Side-chain requirements of a minibinder designed against phosphopantetheine adenylyltransferase

The target was phosphopantetheine adenylyltransferase: MRTAIFAGSFDPIHNGHLDIIERASKMYDEFTVAVTVNFSKKSLLTPEERIALIGELTKDMPNVKVVRIDGLRADYVNEHEFTADVRSLRNTADFNYEMPIAQGSAYLYNKTETVFLFTDPKWSFLSSTMIKEVASLGGDISEWVPANVLDTVRQKYEK

The starting minibinder was: MSEELKGVAKFIDAVLDISERRGLPVKINMPEVGVFVDGKITYNLDVDITLGDREISTSVTFEAN

The two are predicted to dock like this:
Amino acid sequence: MRTAIFAGSFDPIHNGHLDIIERASKMYDEFTVAVTVNFSKKSLLTPEERIALIGELTKDMPNVKVVRIDGLRADYVNEHEFTADVRSLRNTADFNYEMPIAQGSAYLYNKTETVFLFTDPKWSFLSSTMIKEVASLGGDISEWVPANVLDTVRQKYEK
Amino acid sequence: MSEELKGVAKFIDAVLDISERRGLPVKINMPEVGVFVDGKITYNLDVDITLGDREISTSVTFEAN
């Protein structure tokens, strides 16, 4: 049985993330999308909101489940013995950031390999940070996020 | 035009629309670095935008056609 985890803040999830989930989930018997929680950072969406949005987007993917991670990612990964820790690469800056992390994970993960997937070029410019900045200023993000995410993000910036 | 660059163009258009609607000054810095490998040129393009007092950025990597 081959299992994978794809972890991130997903604050918010965007079309680049969804593309990775759709492609990677077909490669494994079970695919876990894990919402990581960092209490020291300000987030736009609560962990519950992020889980609910991702759950809606993946409801027709029977091998996908959505979980929350409050503690160390490595502890969760080792406890569940995933086959793969899936990470996405958009550009060379991502590679420069991710490569040393993956090499360090070899000392932390008992049975899990880091696997990289390249983001579809049409989404490679997206980041949750950029999306939030554009949306906070009233910019149009409708092409960059799923419809349920768009509605939720707009509501957060309404006064 | 590459798909990466089409995405960057949409990002820039979104920022310019905000600048126009809000009357905010905009500065766009687009440093580009080409790397020649195996007969091809690969470009790293950073797009750093200052919009009013906000900074918004993205980055793409693409091959020259």

All structures and binding outcomes were computed, and none was measured experimentally.

With p.Glu3Trp + p.Arg21Glu + p.Val60Leu, the binder was expected to bind far less tightly than the starting design, which remained the template (the best design so far). In binder helix 1, Glu3 had rested against target Pro121 and Lys122, and Arg21 had hydrogen-bonded to the target Gly138 backbone. On strand 4, Val60 had touched target Phe125. The variant could not be placed reliably, and no single mutation could be blamed.

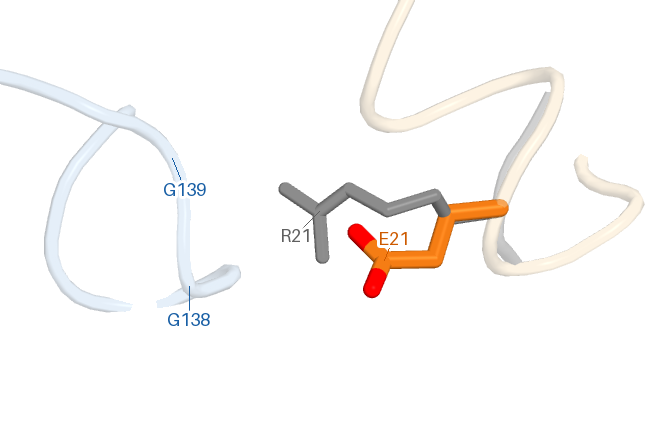
The p.Arg21Glu site near target Gly138 and Gly139, with the old side chain gray, the new one orange and target residues blue. Throughout, dashed lines are the polar contacts of just the one model drawn; only those that persist from model to model count as bonds in the text.

Engineered into the template, p.Glu3Gln + p.Glu4Thr + p.Glu55Lys + p.Thr58Leu greatly loosened predicted binding, leaving no dependable complex. Binder Glu3 and Glu4 had both met target Pro121, while Glu55 only grazed target Glu133. Binder Thr58 had hydrogen-bonded to the target Phe125 backbone, so losing its hydroxyl may have contributed.

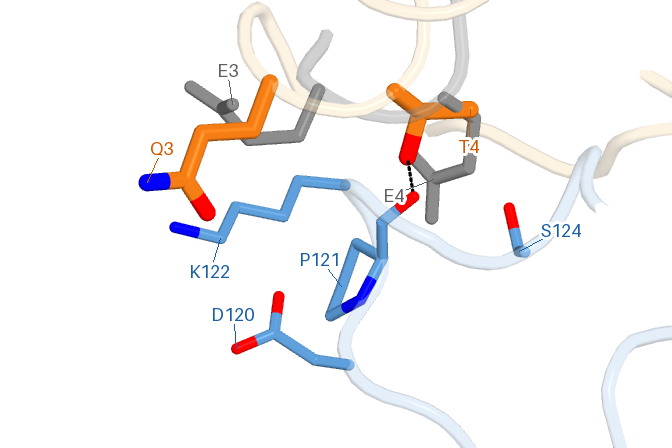
The p.Glu3Gln + p.Glu4Thr sites with target Asp120, Pro121, Lys122 and Ser124.

The model indicated that p.Glu4Gln + p.Asn44Asp strengthened the interface, and this variant became the template. Binder Gln4 still lay against target Pro121, and Asp44, on strand 3, kept the packing and hydrogen bond with target Thr92. These unchanged contacts did not explain the gain.

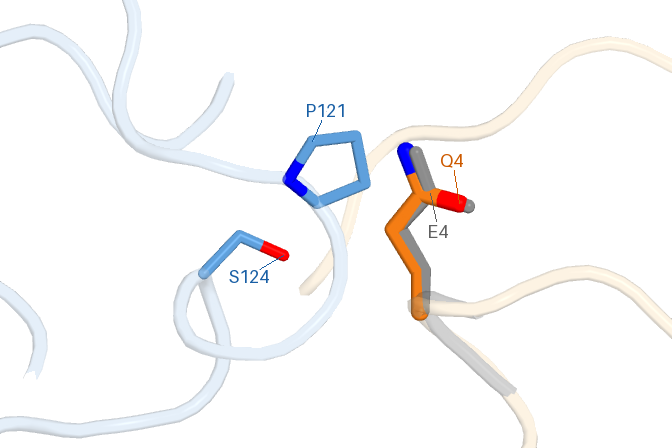
The p.Glu4Gln site beside target Pro121 and Ser124.

Predicted affinity for p.Phe11Glu + p.Arg22Gln + p.Ile56Ala was severely compromised, and no clear binding mode emerged. Binder Phe11, in helix 1, had nestled among target Phe125, Met130, Val134 and Trp144, a hydrophobic patch probably ill suited to a carboxylate. Binder Arg22 and Ile56 had contacted target Leu137 and Glu133, respectively, and may also have mattered.

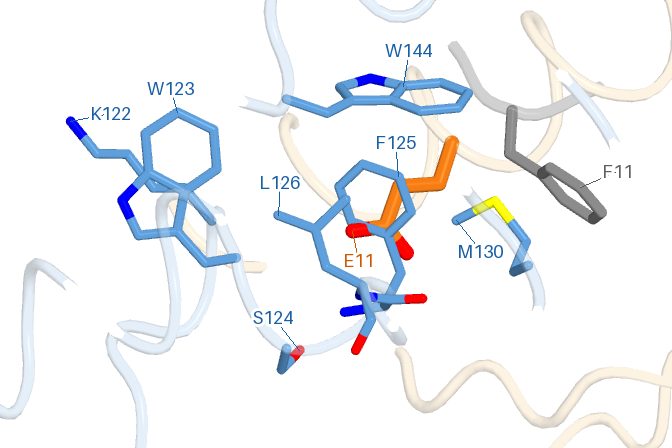
The p.Phe11Glu site, overlaid on the earlier pose, with target residues including Phe125, Met130 and Trp144.

Carrying p.Arg22Lys + p.Ile56Leu, the binder was predicted to attach about as firmly as the template, which was retained. Binder Lys22 stayed against target Leu137 but lacked arginine's hydrogen bond to its backbone. On strand 4, Leu56 reached target Val134 as well as Glu133. Either both conservative changes were tolerated or their effects cancelled.

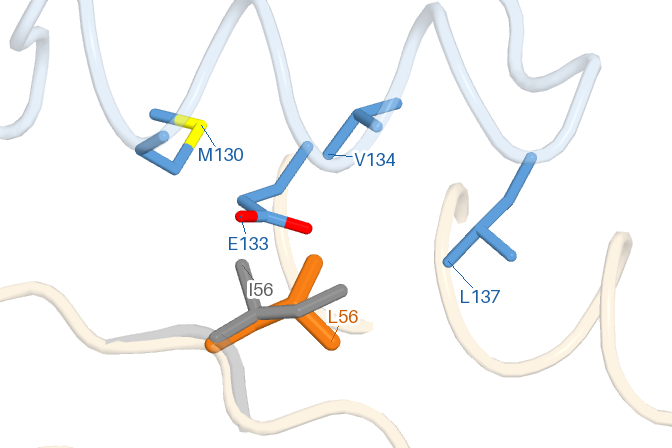
The p.Ile56Leu site with target Met130, Glu133, Val134 and Leu137.

The p.Lys10Leu + p.Ile18Met variant fell far short of the template in modelled binding. In binder helix 1, Met18 preserved the contacts with target Val134, Leu137 and Gly139, whereas Leu10 gave up the salt bridge to target Glu143 and merely brushed Trp144. The lost charge pair was a plausible cause, although the more flexible methionine could have contributed.

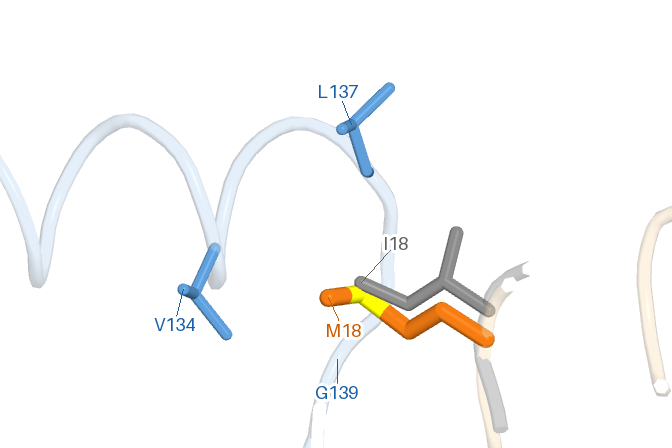
The p.Ile18Met site facing target Val134, Leu137 and Gly139.

With p.Arg22Lys + p.Ile56Leu + p.Ser59Gln, the binder was expected to bind about as tightly, and the template stood. On binder strand 4, Gln59 kept serine's main-chain hydrogen bond to target Asn91, packed against that residue and bonded to the target Ala93 backbone. Since the other two mutations had already been neutral together, these added contacts brought no evident benefit.

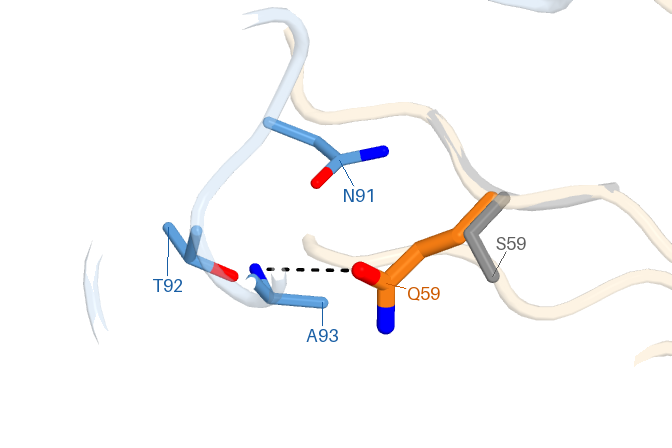
The p.Ser59Gln site with target Asn91, Thr92 and Ala93.

Introduced into the template, p.Ala9Lys + p.Arg22Lys + p.Ser59Gln tightened predicted binding, and all three were carried forward. Binder Lys22 again touched target Leu137, Gln59 made only its main-chain bond to target Asn91, and Lys9, in helix 1, had no stable partner. Comparison with the preceding round pointed to adding Lys9 or keeping Ile56, though the contacts offered no mechanism.

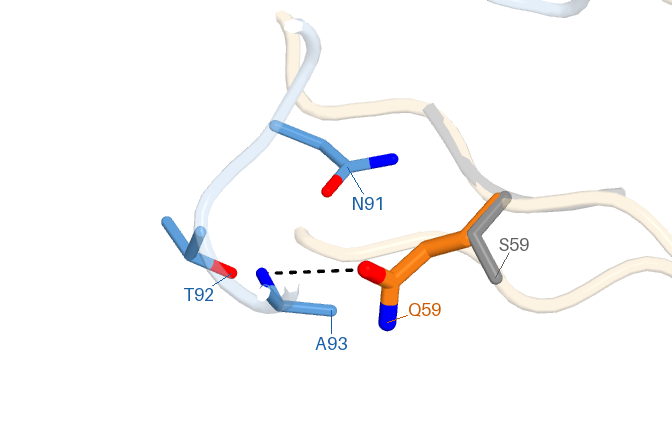
The p.Ser59Gln site alongside target Asn91, Thr92 and Ala93.

According to the model, p.Asp44Leu + p.Arg54Tyr + p.Ser57Thr weakened the interface. On binder strand 4, Tyr54 stayed against target Leu137 but lost arginine's salt bridge to Glu133 and hydrogen bond to Ser136. Binder Leu44 traded its bond to target Thr92 for packing against Asn91 and Ala93, while binder position 57 remained peripheral. The lost polar interactions probably outweighed the new packing.

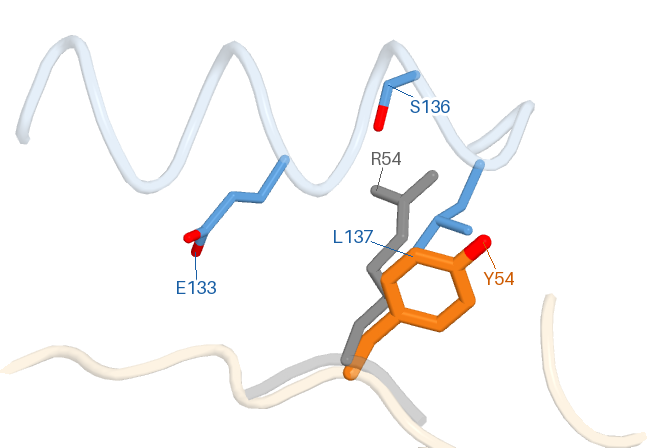
The p.Arg54Tyr site with target Glu133, Ser136 and Leu137.

For p.Phe11Lys + p.Ile18Val + p.Gln59His, computed affinity dropped sharply, and the binder's position became uncertain. Lysine would have brought a charge to the hydrophobic patch around target Phe125, and valine would have shortened a side chain that had reached target Leu137 and Gly139. Either could have undermined the packing of helix 1.

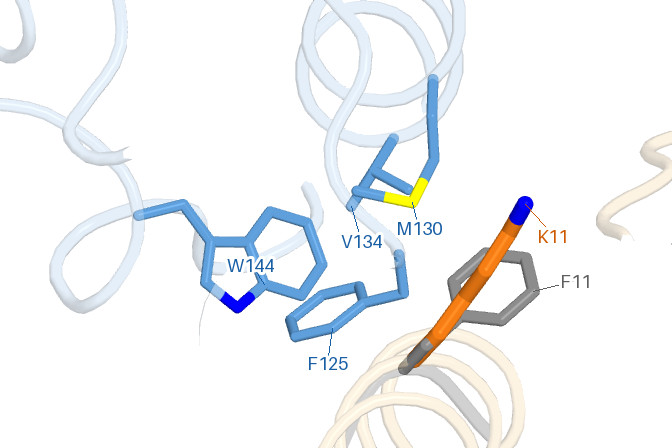
The p.Phe11Lys site with target Phe125, Met130, Val134 and Trp144.

Bearing p.Gln4Met + p.Lys10Ala + p.Arg54Trp + p.Gln59Leu, the binder was predicted to attach much less firmly. No trustworthy complex was obtained, but binder Ala10 and Trp54 could not have formed the former salt bridges to target Glu143 and Glu133. This fitted the earlier losses at both positions, without clearing the other mutations.

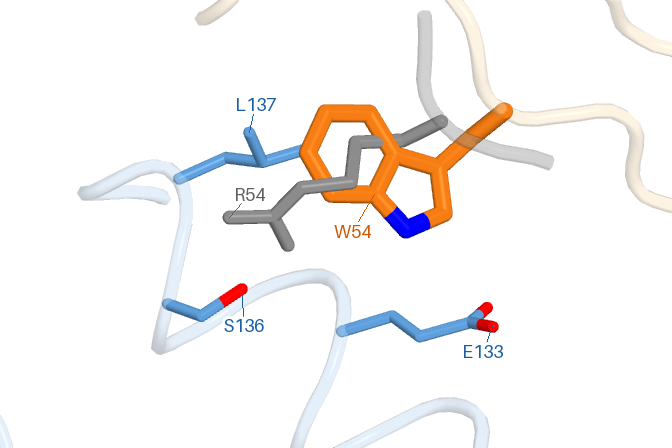
The p.Arg54Trp site near target Glu133, Ser136 and Leu137.

The p.Ser2Pro + p.Asp17Lys + p.Val26Ala + p.Asp46Ala variant outperformed the template in predicted binding and replaced it. These binder positions, in a loop, helix 1, strand 1 and strand 3, respectively, made no lasting target contact before or after. Elsewhere, binder Arg21 gained a hydrogen bond to the target Leu137 backbone, while binder Phe11 and Thr58 lost packing against target Val134 and Phe125, respectively. The benefit may have arisen indirectly, through fold or overall charge.

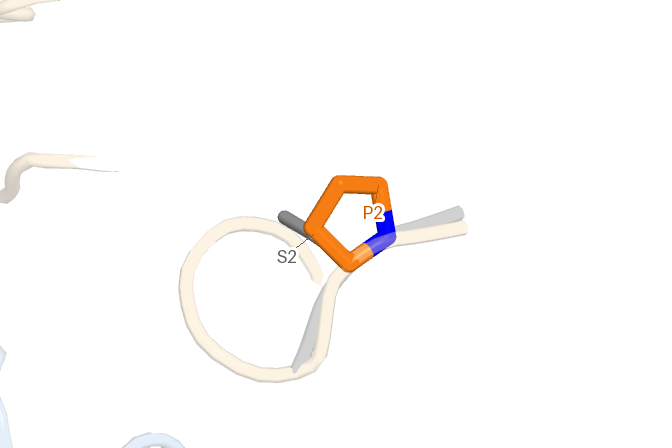
The p.Ser2Pro site, with no target residue close enough to draw.

With p.Phe11Leu + p.Ile18Gln + p.Arg54Met, binding was expected to be far weaker, and the variant found no settled orientation. The mutations removed the aromatic ring beside target Phe125 and Met130, made the side chain facing target Val134 and Leu137 polar, and neutralized the partner of target Glu133. Any of these could have been costly.

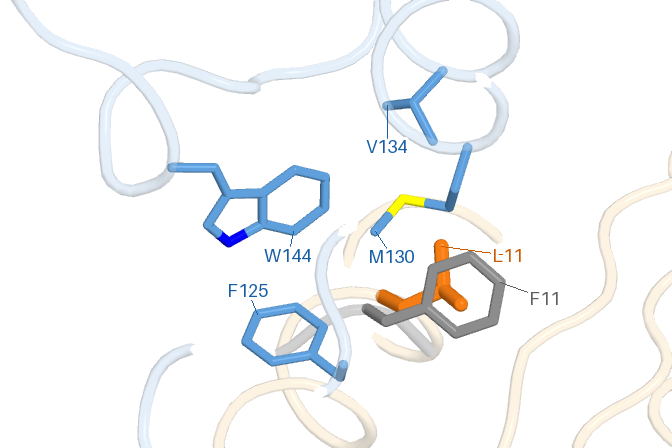
The p.Phe11Leu site, overlaid on the earlier pose, with target Phe125, Met130, Val134 and Trp144.

Built into the template, p.Lys10Arg + p.Thr58Arg + p.Gln59Glu greatly loosened modelled binding, leaving the new contacts unresolved. Binder position 10 kept its positive charge, and position 59 had bonded to target Asn91 through its main chain. Suspicion therefore fell, without proof, on the bulky arginine replacing binder Thr58 beside the target Phe125 backbone.

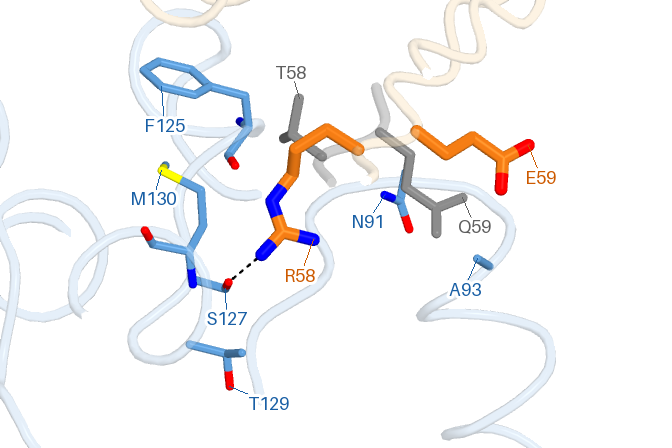
The p.Thr58Arg + p.Gln59Glu sites with target residues including Asn91, Ala93, Phe125 and Met130.

The model suggested that p.Glu3Asp + p.Val35Thr + p.Ile56Leu + p.Ala64Glu left the interface about as strong, so the template was kept. Binder Leu56 added contact with target Leu137, while binder Asp3 touched target Lys122 but approached the like-charged Asp120. These effects may have offset each other. Binder positions 35 and 64 had no steady partners.

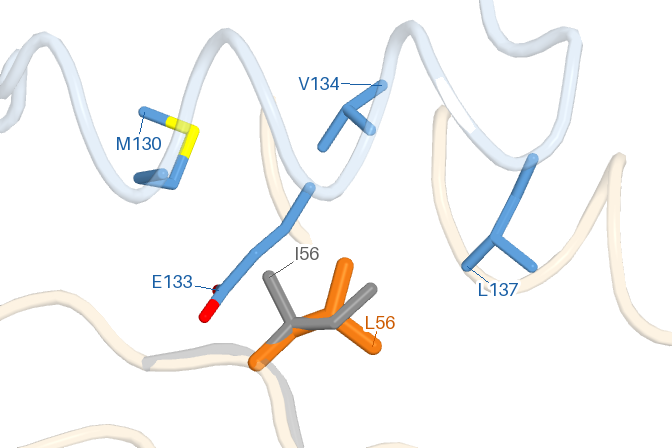
The p.Ile56Leu site facing target Met130, Glu133, Val134 and Leu137.

Predicted affinity for p.Glu3Ala + p.Phe11Glu + p.Arg21Gln + p.Asp44Val was heavily reduced, with no credible placement on the target. A charge at binder position 11 was again a likely cause. The mutations also removed the binder side chains that had hydrogen-bonded to target Thr92 and to the backbone of target Leu137 and Gly138.

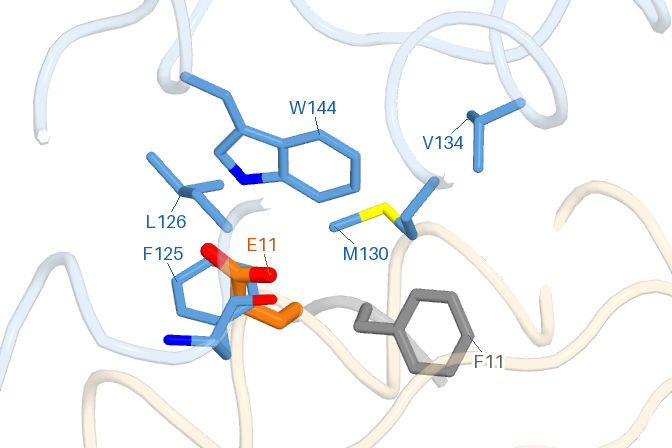
The p.Phe11Glu site, overlaid on the earlier pose, with target Phe125, Leu126, Met130, Val134 and Trp144.

Carrying p.Phe11Tyr + p.Arg21Leu + p.Leu51Tyr, the binder was expected to attach far less firmly. Binder Tyr11 still met target Phe125 and Met130, and Tyr51, on strand 3, gained packing and a hydrogen bond with target Glu133. Binder Leu21, however, lost the bonds to the target backbone at Leu137 and Gly138. That loss, or the Tyr11 hydroxyl in hydrophobic surroundings, may have dominated.

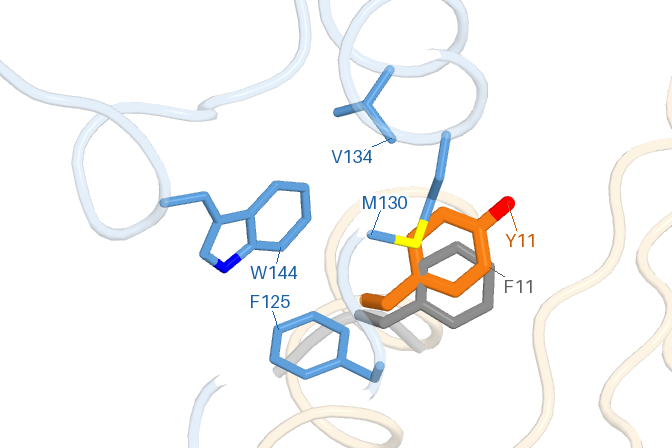
The p.Phe11Tyr site among target Phe125, Met130, Val134 and Trp144.

The p.Gln4Trp + p.Arg54Leu + p.Val60Thr variant greatly underperformed the template in computed binding and could not be positioned with confidence. Binder Leu54 could not have paired with the charge of target Glu133. The added bulk near target Pro121 and the new hydroxyl beside target Phe125 were other possible liabilities.

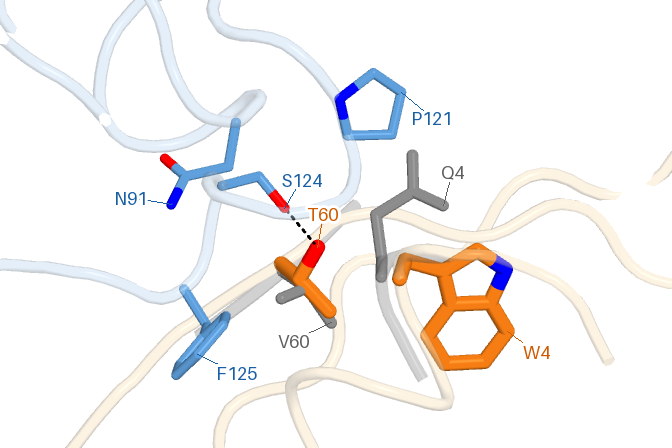
The p.Gln4Trp + p.Val60Thr sites with target Asn91, Pro121, Ser124 and Phe125.

With p.Val35Thr + p.Val37Tyr + p.Glu55Ile, the binder was expected to bind more tightly, and the mutations were adopted. Binder positions 35 and 37, on strand 2, and 55, on strand 4, had no persistent target contact before or after. Binder Ile56 lost its contact with target Val134, and nothing at the interface accounted for the improvement.

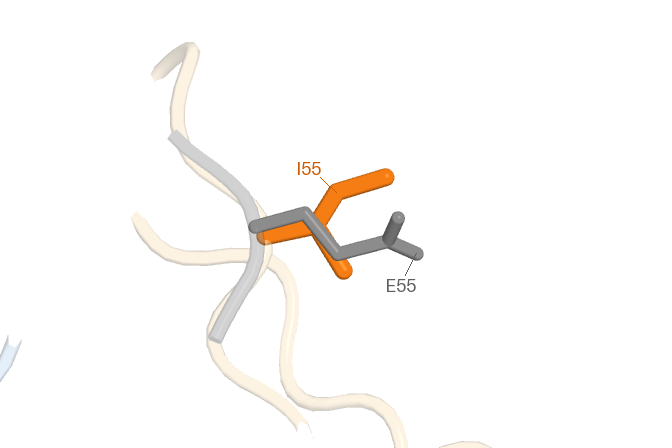
The p.Glu55Ile site, with no target residue near enough to show.

This variant was the best overall, with a confidently modelled interface and far better predicted binding than the starting design: MPEQLKGVKKFIDAVLKISERKGLPAKINMPEVGTFYDGKITYDLAVDITLGDRIISTQVTFEAN

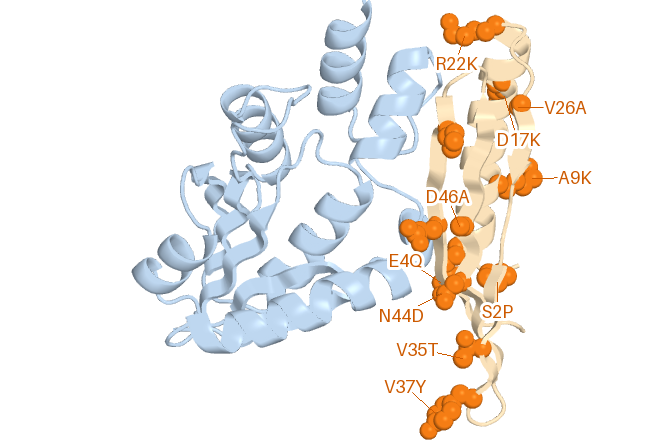
The final complex, with the target pale blue, the binder pale orange and side chains differing from the start as orange spheres.

Taken together, the predictions favored a helix presenting hydrophobic side chains: binder Phe11 against target Phe125 and Met130, Ala14 against target Trp144, and Ile18 against target Val134, Leu137 and Gly139. Around these they favored basic residues, with binder Lys10 pairing with target Glu143, Arg54 with target Glu133, and Arg21 bonding to the target backbone at Leu137 and Gly138. On the binder's sheet, small polar Thr58 bonded to the target Phe125 backbone, nonpolar Val60 packed against that residue, and Asp44, Thr61 and the Gln59 main chain engaged the target loop at Asn91 and Thr92.

The predictions tolerated lysine at binder position 22 and leucine at 56, but disfavored every variant that replaced Phe11 or Ile18, removed the positive charge at 10, 21 or 54, or altered Thr58 or Val60. Because mutations came in groups, these assignments remained inferences. The favored course was to preserve the hydrophobic center and its polar anchors while varying positions at the edge of the interface or beyond it.